Interviewer: The target is a signal transduction histidine kinase dimerisation/phosphoacceptor domain-containing protein from Planctomycetota: MSVEDEPTPAADEQRAGDLRQLEHDIKSYLNVVSMGLFALEGVKDEPDKVADLCKTIEEDGVKPLKGIVAEIVALARNAQK

The starting antibody Fv, numbered sequentially along its heavy (HC) and light (LC) chains, is: VH: QVQLVQSGAELKKPGSSVKVSCKASGYDLDIYIMNWVKQAPGQGLEWIGRIFALFGNIHYNQDFKDKATLTVDKSTNTAYMELSSLRSEDTAVYYCARQRDMSLTDWGQGTLVTVSS VL: DIQMTQSPSTLSASVGDRVTITCKASENRRHFFSWYQQKPGKAPKLLIYGATTLATGVPSRFSGSGSGTDFTLTISSLQPDDFATYYCGQEKNPYRTFGQGTKVEVK

Computed backbone of the complex, before any changes:
């Protein structure tokens, strides 16, 4: 017996698509962070390069991940309303 | 102050190749991602690819993977894009652009490549 | 590949008008989205990144809004310097695509 609030097939497909996109974006920006941290070893003796690489890690990796976390939290809060 | 200065205009014959340079000043180009963008006459912007030179990490738009080759010369702080097997549809202005905050913050002035038979 | 569709393609406006340009992405881009301005014979210039953050030196009459698939660039009171072509762009690391452009021209 179906309940009135059971998701439709279209809603299930939308949710699956949204989750696949979230997973892709998370993995992509985690890779930027991981690659950046590995590269710090290569420039550890050059303080200006260390500073610039830290900016790249923050801007192209950490900052977008923070945005995704905020989106996940917002989605979870809306689902509980 | 960050500045990207590109090489001058090129007039080429079909079938030849061209190497466009982009000299960076005010920063070390190998620790920021460098992007390349095409703009055909009267057309919009088309992303070609990017290079993160510290890693030798290069990604291309599928449409350009057999057309463009991206390199960096760290000793001269200069990025290069080579276009091979030139055809008339390769006639365009080509830009280099440095990435910051997932966006293209600093652009070169552009290099016109004209391919005429 | 992610498609970015701008509307309108051309917009005629007068100084002082409120101008709105929209861009629709073919899939959810969250806030990984930027607006660029280009004048004839010049390189593009970043106006807005992260969908809503004004780039350094960009006048406060420019604003960006939206997230997900629908994004808007607004010029609250058009100035003579604002007649240009505007492009939206998205980044889905490592790939980028741009909208086809919106030309804002004198009415």
């Amino acid at each position: 017996m179906s309940v009135e609030d059971e998701p439709t097939p279209a809603a299930d497909e939308q949710r699956a698509g949204d989750l696949r996109q979230l997973e892709h974006d998370i993995k992509s920006y985690l890779n930027v962070v991981s690659m950046g941290l590995f590269a710090l070893e290569g420039v550890k003796d050059e303080p200006d390069k260390v500073a610039d690489l830290c900016k790249t890690i923050e801007e192209d990796g950490v900052k977008p991940l923070k945005g995704i976390v905020a989106e996940i939290v917002a989605l979870a809060r809306n689902a509980q309303k | 102050q960050v500045q990207l200065v590109q090489s001058g205009a090129e007039l080429k014959k079909p079938g030849s190749s061209v190497k466009v340079s982009c000299k960076a000043s005010g920063y070390d180009l190998d620790i920021y991602i460098m992007n390349w963008v095409k703009q055909a006459p009267g057309q919009g912007l088309e992303w070609i690819g990017r290079i993160f030179a510290l890693f030798g990490n290069i990604h291309y738009n599928q449409d350009f993977k057999d057309k463009a080759t991206l390199t960096v010369d760290k000793s001269t702080n200069t990025a290069y894009m080579e276009l091979s097997s030139l055809r008339s549809e390769d006639t365009a202005v080509y830009y280099c652009a440095r990435q910051r905050d997932m966006s293209l913050t600093d652009w070169g002035q552009g290099t016109l490549v004209t391919v005429s038979s | 590949d992610i498609q970015m569709t701008q509307s309108p393609s051309t917009l005629s406006a007068s100084v002082g008008d409120r101008v709105t340009i929209t861009c629709k992405a073919s899939e959810n881009r969250r806030h990984f989205f930027s607006w660029y301005q280009q004048k004839p014979g010049k390189a593009p210039k970043l106006l807005i990144y992260g969908a809503t953050t004004l780039a350094t030196g960009v006048p406060s009459r420019f604003s960006g809004s939206g997230s997900g698939t629908d994004f808007t660039l607004t010029i609250s009171s058009l100035q003579p310097d604002d007649f240009a072509t505007y492009y939206c762009g998205q980044e889905k690391n490592p790939y980028r695509t741009f909208g086809q452009g919106t030309k804002v021209e004198v009415k």

Designer: All structures and binding effects here are computed, not measured.

Interviewer: What do HC I31L and HC F55I do?

Designer: They are predicted to improve binding greatly, making this mutant the incumbent. In CDR-H1, leucine keeps isoleucine's contacts with target K49 and D52 and its backbone hydrogen bond to T56, but leaves target L53, which HC F52 picks up. In CDR-H2, isoleucine touches only target M35, whereas phenylalanine also reached G36 and A39. The contacts don't explain so large a gain.

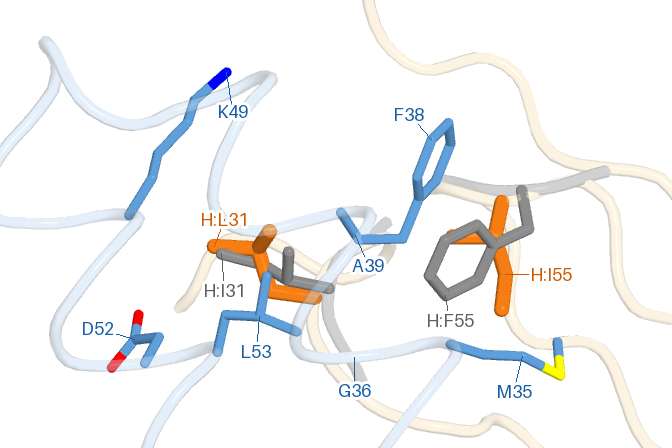
HC I31L and F55I near target M35, A39, K49, D52 and L53, with old side chains gray, new ones orange and target residues blue. Dashes in these pictures mark polar contacts in a single prediction; the text follows the consensus of the predictions, so the two can differ.

Interviewer: And HC L31Q with HC D101R?

Designer: Computed binding goes down sharply, and no reliable complex emerges. Glutamine makes position 31 polar, while arginine reverses the CDR-H3 charge that paired with target K63. Either could be responsible.

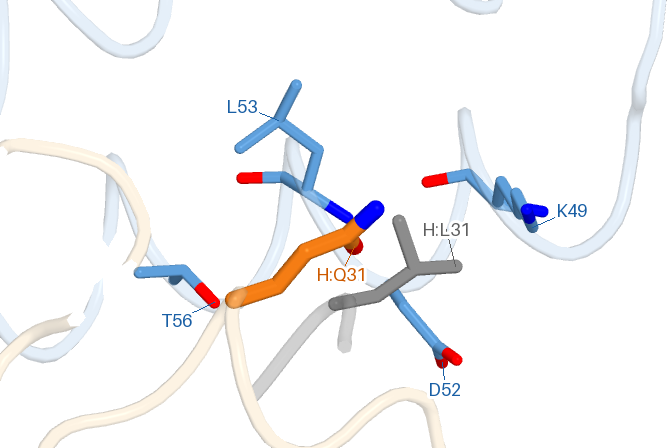
HC L31Q with target K49, D52, L53 and T56.

Interviewer: What about HC L31F and LC F32E?

Designer: The pair is computed to be very unfavorable, and its placement is uncertain. LC F32, in CDR-L1, lay against target Y29, P64 and I68, a hydrophobic patch that probably suits glutamate poorly. A rigid ring at HC 31 may contribute too.

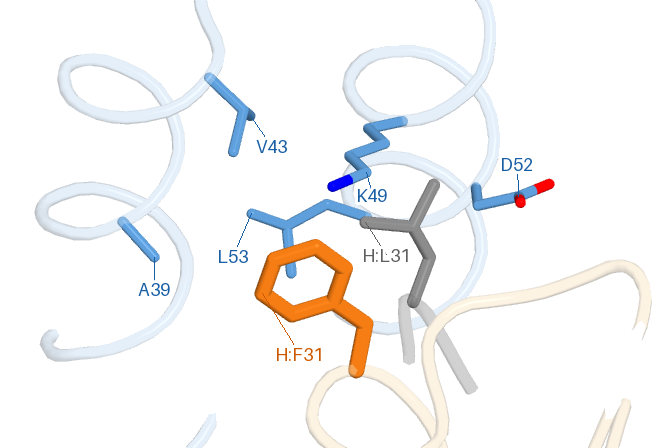
HC L31F with target V43, K49, D52 and L53.

Interviewer: How does HC Y32F fare with HC F52R and LC R29K?

Designer: That mutant is predicted to bind worse, and it docks differently. Without its hydroxyl, HC 32 loses its hydrogen bond and packing with target D52. HC 52, in CDR-H2, leaves target L53 and T56 for salt bridges with distant D25 and E71, while LC 29 loses its bridge to target D25. The new charge pairs apparently don't repay the lost arrangement.

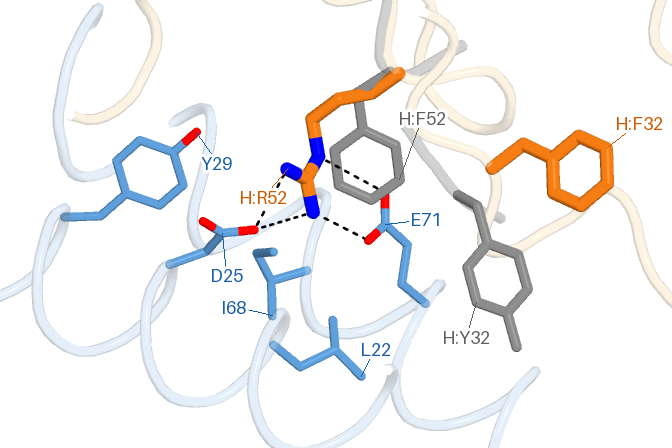
HC F52R and Y32F near target D25 and E71, with the old binder laid onto the new pose.

Interviewer: What happens with HC M102G, LC K92R and LC N93S?

Designer: Predicted binding is improved, and this becomes the incumbent. In CDR-L3, lysine only grazed target Q21 and D25, but arginine rests against Q21 and forms a salt bridge with D25. Serine retains a hydrogen bond to target S28 and adds a backbone one to Y29. Glycine in CDR-H3 gives up methionine's packing against target Y29 and P64. The new bridge plausibly helps, though no mutation is isolated.

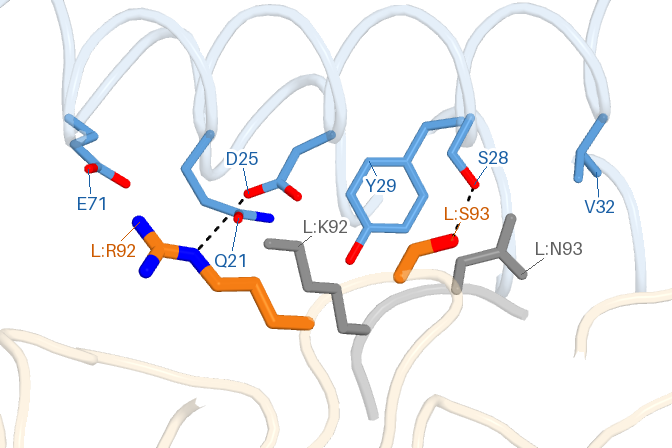
LC N93S and K92R with target Q21, D25, S28 and Y29.

Interviewer: And HC I55W, HC D101R and LC E91I?

Designer: Together they are predicted to impair binding. Tryptophan extends from target M35 to G36 and A39, as the original phenylalanine did, and LC 91 still just brushes target Y29. HC R101 keeps the backbone hydrogen bond to target E59 but loses the salt bridge to K63, a likely cost.

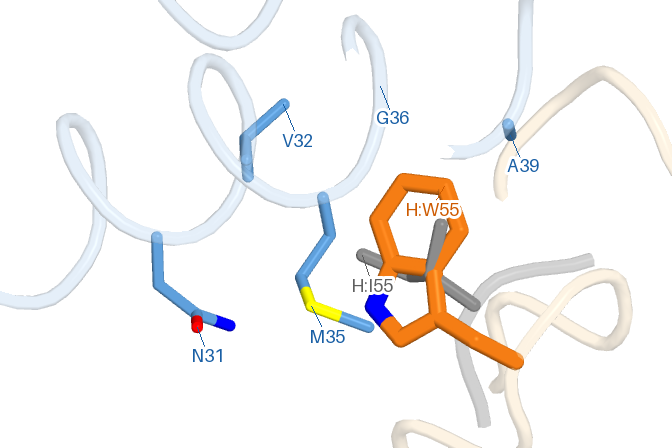
HC I55W with target M35, G36 and A39.

Interviewer: What about HC I33L with LC R92L?

Designer: Predicted binding is essentially unchanged, so the incumbent stays. HC 33, in CDR-H1, meets target D60 either way. The pose shifts, and LC 92 trades target Q21 and D25 for packing against G67 and I68 and a backbone hydrogen bond to Y29. That salt bridge therefore seems replaceable.

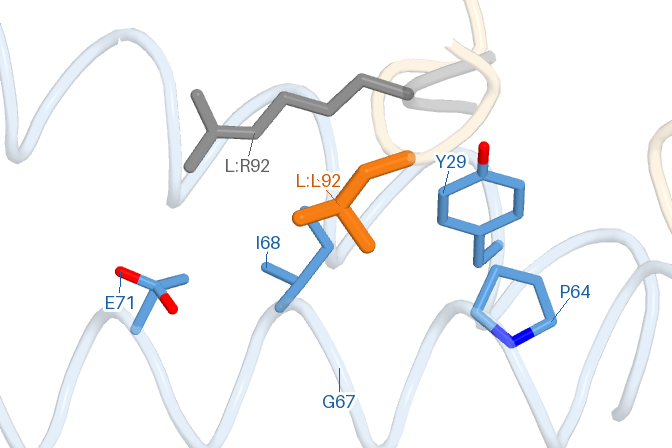
LC R92L near target Y29, G67 and I68, with the old binder laid onto the new pose.

Interviewer: What do HC L31N and LC E91P do?

Designer: Computed binding drops steeply, with no trustworthy pose to inspect. Asparagine puts a short polar group where leucine lay along target K49 and D52. LC E91 had little target contact, but proline could distort CDR-L3.

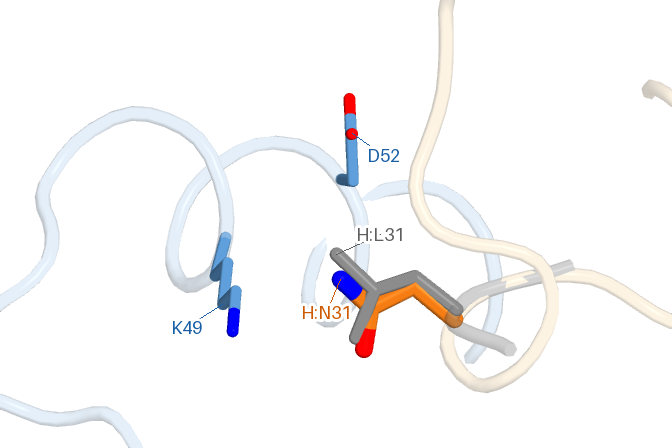
HC L31N with target K49 and D52.

Interviewer: And HC L31W, HC Y32L and LC R92K?

Designer: This mutant is predicted to bind much worse. In a shifted pose, tryptophan reaches further, adding target V43 and L53. However, HC 32 loses target D52, LC 92 loses its bridge to target D25, HC L54 leaves target A39 and L53, and HC Q99 loses its hydrogen bond to target D60. The bulky ring may gain contact by displacing other parts of the binder.

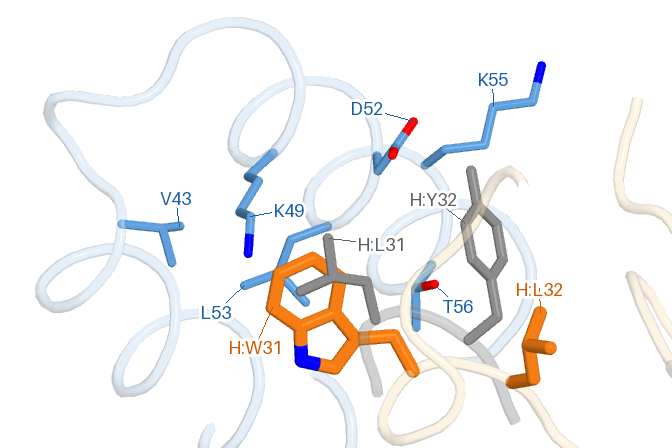
HC L31W and Y32L with target V43, K49, D52, L53 and T56.

Interviewer: How about HC R100Y, LC R29V and LC H31S?

Designer: Predicted binding is reduced. Tyrosine in CDR-H3 lies against target K55 and E59, removing arginine's like-charge encounter with K55 but also its salt bridge to E59. The backbone bond from HC D101 to target E59 goes too. The CDR-L1 positions had little contact in the incumbent, so I suspect the losses at E59.

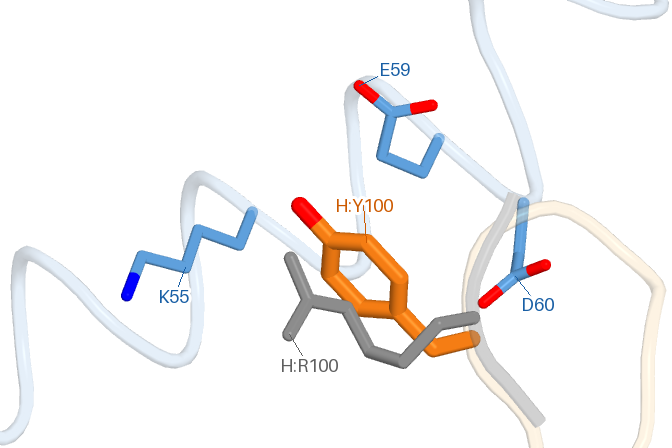
HC R100Y with target K55, E59 and D60.

Interviewer: What if HC L31H joins HC R100Y and HC D101R?

Designer: The combination is computed to be strongly unfavorable, and the complex cannot be placed with confidence. It replaces the leucine beside target K49 and D52 and removes the charge partners of target E59 and K63, so the blame can't be divided.

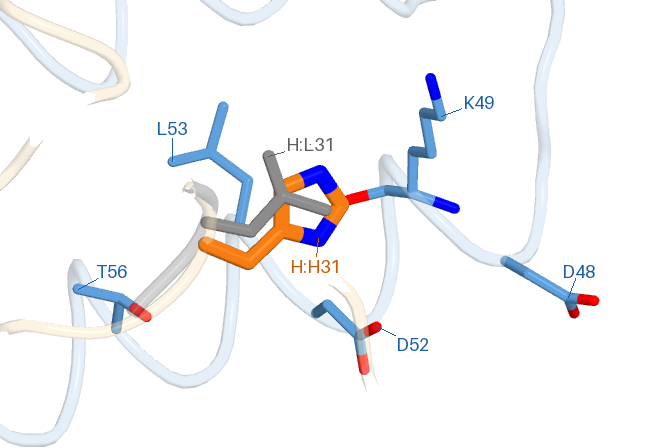
HC L31H near target K49, D52 and T56, with the mutant laid onto the earlier design's pose.

Interviewer: And HC Y32G, LC H31F and LC S93D?

Designer: They are predicted to impair binding severely. Glycine removes tyrosine's hydrogen bond and packing with target D52. Aspartate loses serine's hydrogen bond to target S28 and sets a negative charge near D25, probably a repulsive one. LC F31 finds no lasting contact, where histidine had skimmed target G67.

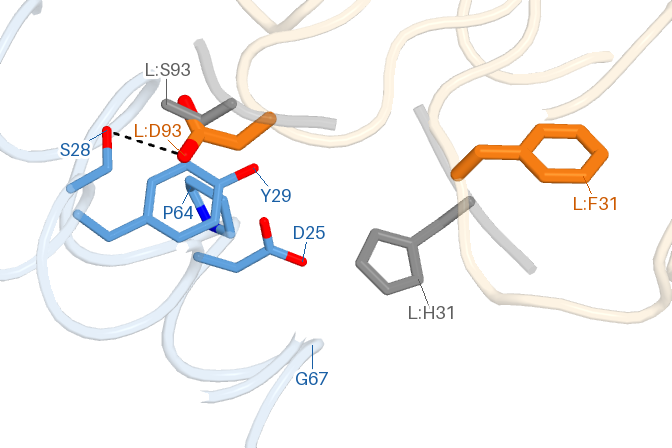
LC S93D and H31F with target D25, S28, Y29 and G67.

Interviewer: What comes of HC I33V with LC P94L?

Designer: Computed binding goes up, giving a new incumbent. Proline in CDR-L3 hardly reached target H24 and S28, whereas leucine nestles against S28, Y29 and V32. HC F52 also gains target V32, and LC S93 moves its hydrogen bond from target S28 to D25. Valine loosens the contact with target D60, so hydrophobic packing around V32 is the likelier benefit.

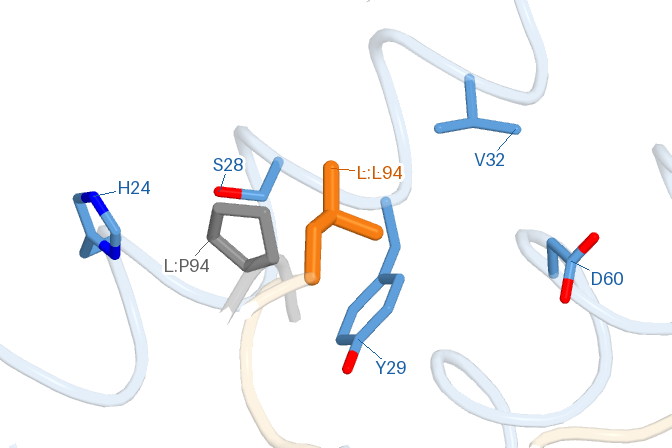
LC P94L with target H24, S28, Y29 and V32.

Interviewer: What about HC R100H and LC R30W?

Designer: That pair is predicted to bind worse. Tryptophan in CDR-L1 spreads over target L22, I68 and E71, where arginine only skirted E71. But histidine turns the salt bridge with target E59 into a hydrogen bond, and target Q21 loses its contact with LC R29 and its hydrogen bond to LC R92. Those losses may outweigh the added surface.

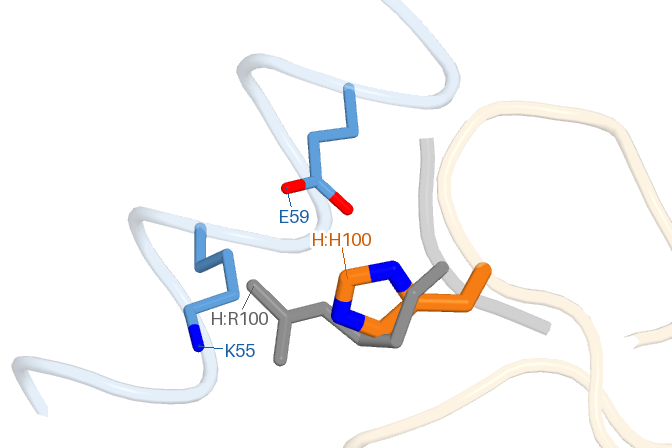
HC R100H with target K55 and E59.

Interviewer: And HC I55V with LC L94K?

Designer: Predicted binding is greatly reduced. Valine still meets target M35. Lysine keeps target S28 but loses Y29 and V32, and HC F52 loses V32 as well. This suggests the patch prefers a hydrophobic side chain to a charge, although valine's share is unknown.

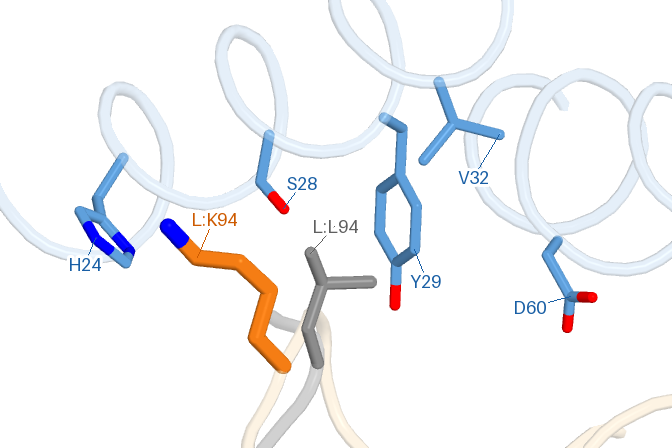
LC L94K with target S28, Y29 and V32.

Interviewer: Which design is best overall?

Designer: The one carrying HC I31L, I33V, F55I and M102G with LC K92R, N93S and P94L. It is predicted to bind far better than the start, with a confidently modelled interface.

Its sequence is: VH: QVQLVQSGAELKKPGSSVKVSCKASGYDLDLYVMNWVKQAPGQGLEWIGRIFALIGNIHYNQDFKDKATLTVDKSTNTAYMELSSLRSEDTAVYYCARQRDGSLTDWGQGTLVTVSS VL: DIQMTQSPSTLSASVGDRVTITCKASENRRHFFSWYQQKPGKAPKLLIYGATTLATGVPSRFSGSGSGTDFTLTISSLQPDDFATYYCGQERSLYRTFGQGTKVEVK

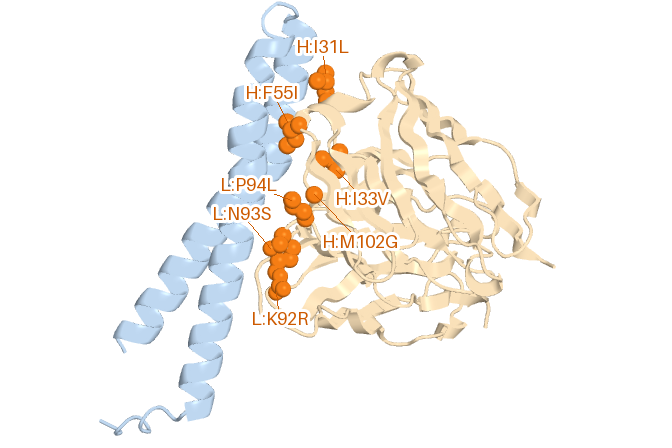
The whole final complex, with the target pale blue, the binder pale orange and side chains differing from the start as orange spheres.

Interviewer: What does this target want from a binder?

Designer: The predictions favor moderately sized aliphatic side chains on its helices: HC L31 at target K49 and D52, HC L54 at A39 and L53, HC I55 at M35, and LC L94 at Y29 and V32. Aromatic rings fit at HC F52, over target V32, L53 and T56, and LC F32, over target P64.

They also favor matched polar partners: HC Y32 for target D52, HC R100 for E59, HC D101 for K63, and LC S93 for D25. In the final model, HC D28 pairs with target K49, HC Q99 with D60, and LC R29 with D25 and E71. LC 92 seems more tolerant.

They disfavor polar or aromatic replacements at HC 31, losing HC Y32, breaking the CDR-H3 salt bridges, acidic residues at LC 32 or 93, and lysine at LC 94. These are inferences from combined mutations, but every mutant adding a tryptophan gains contact at that position and is still predicted to bind worse, so extra surface alone is a poor guide.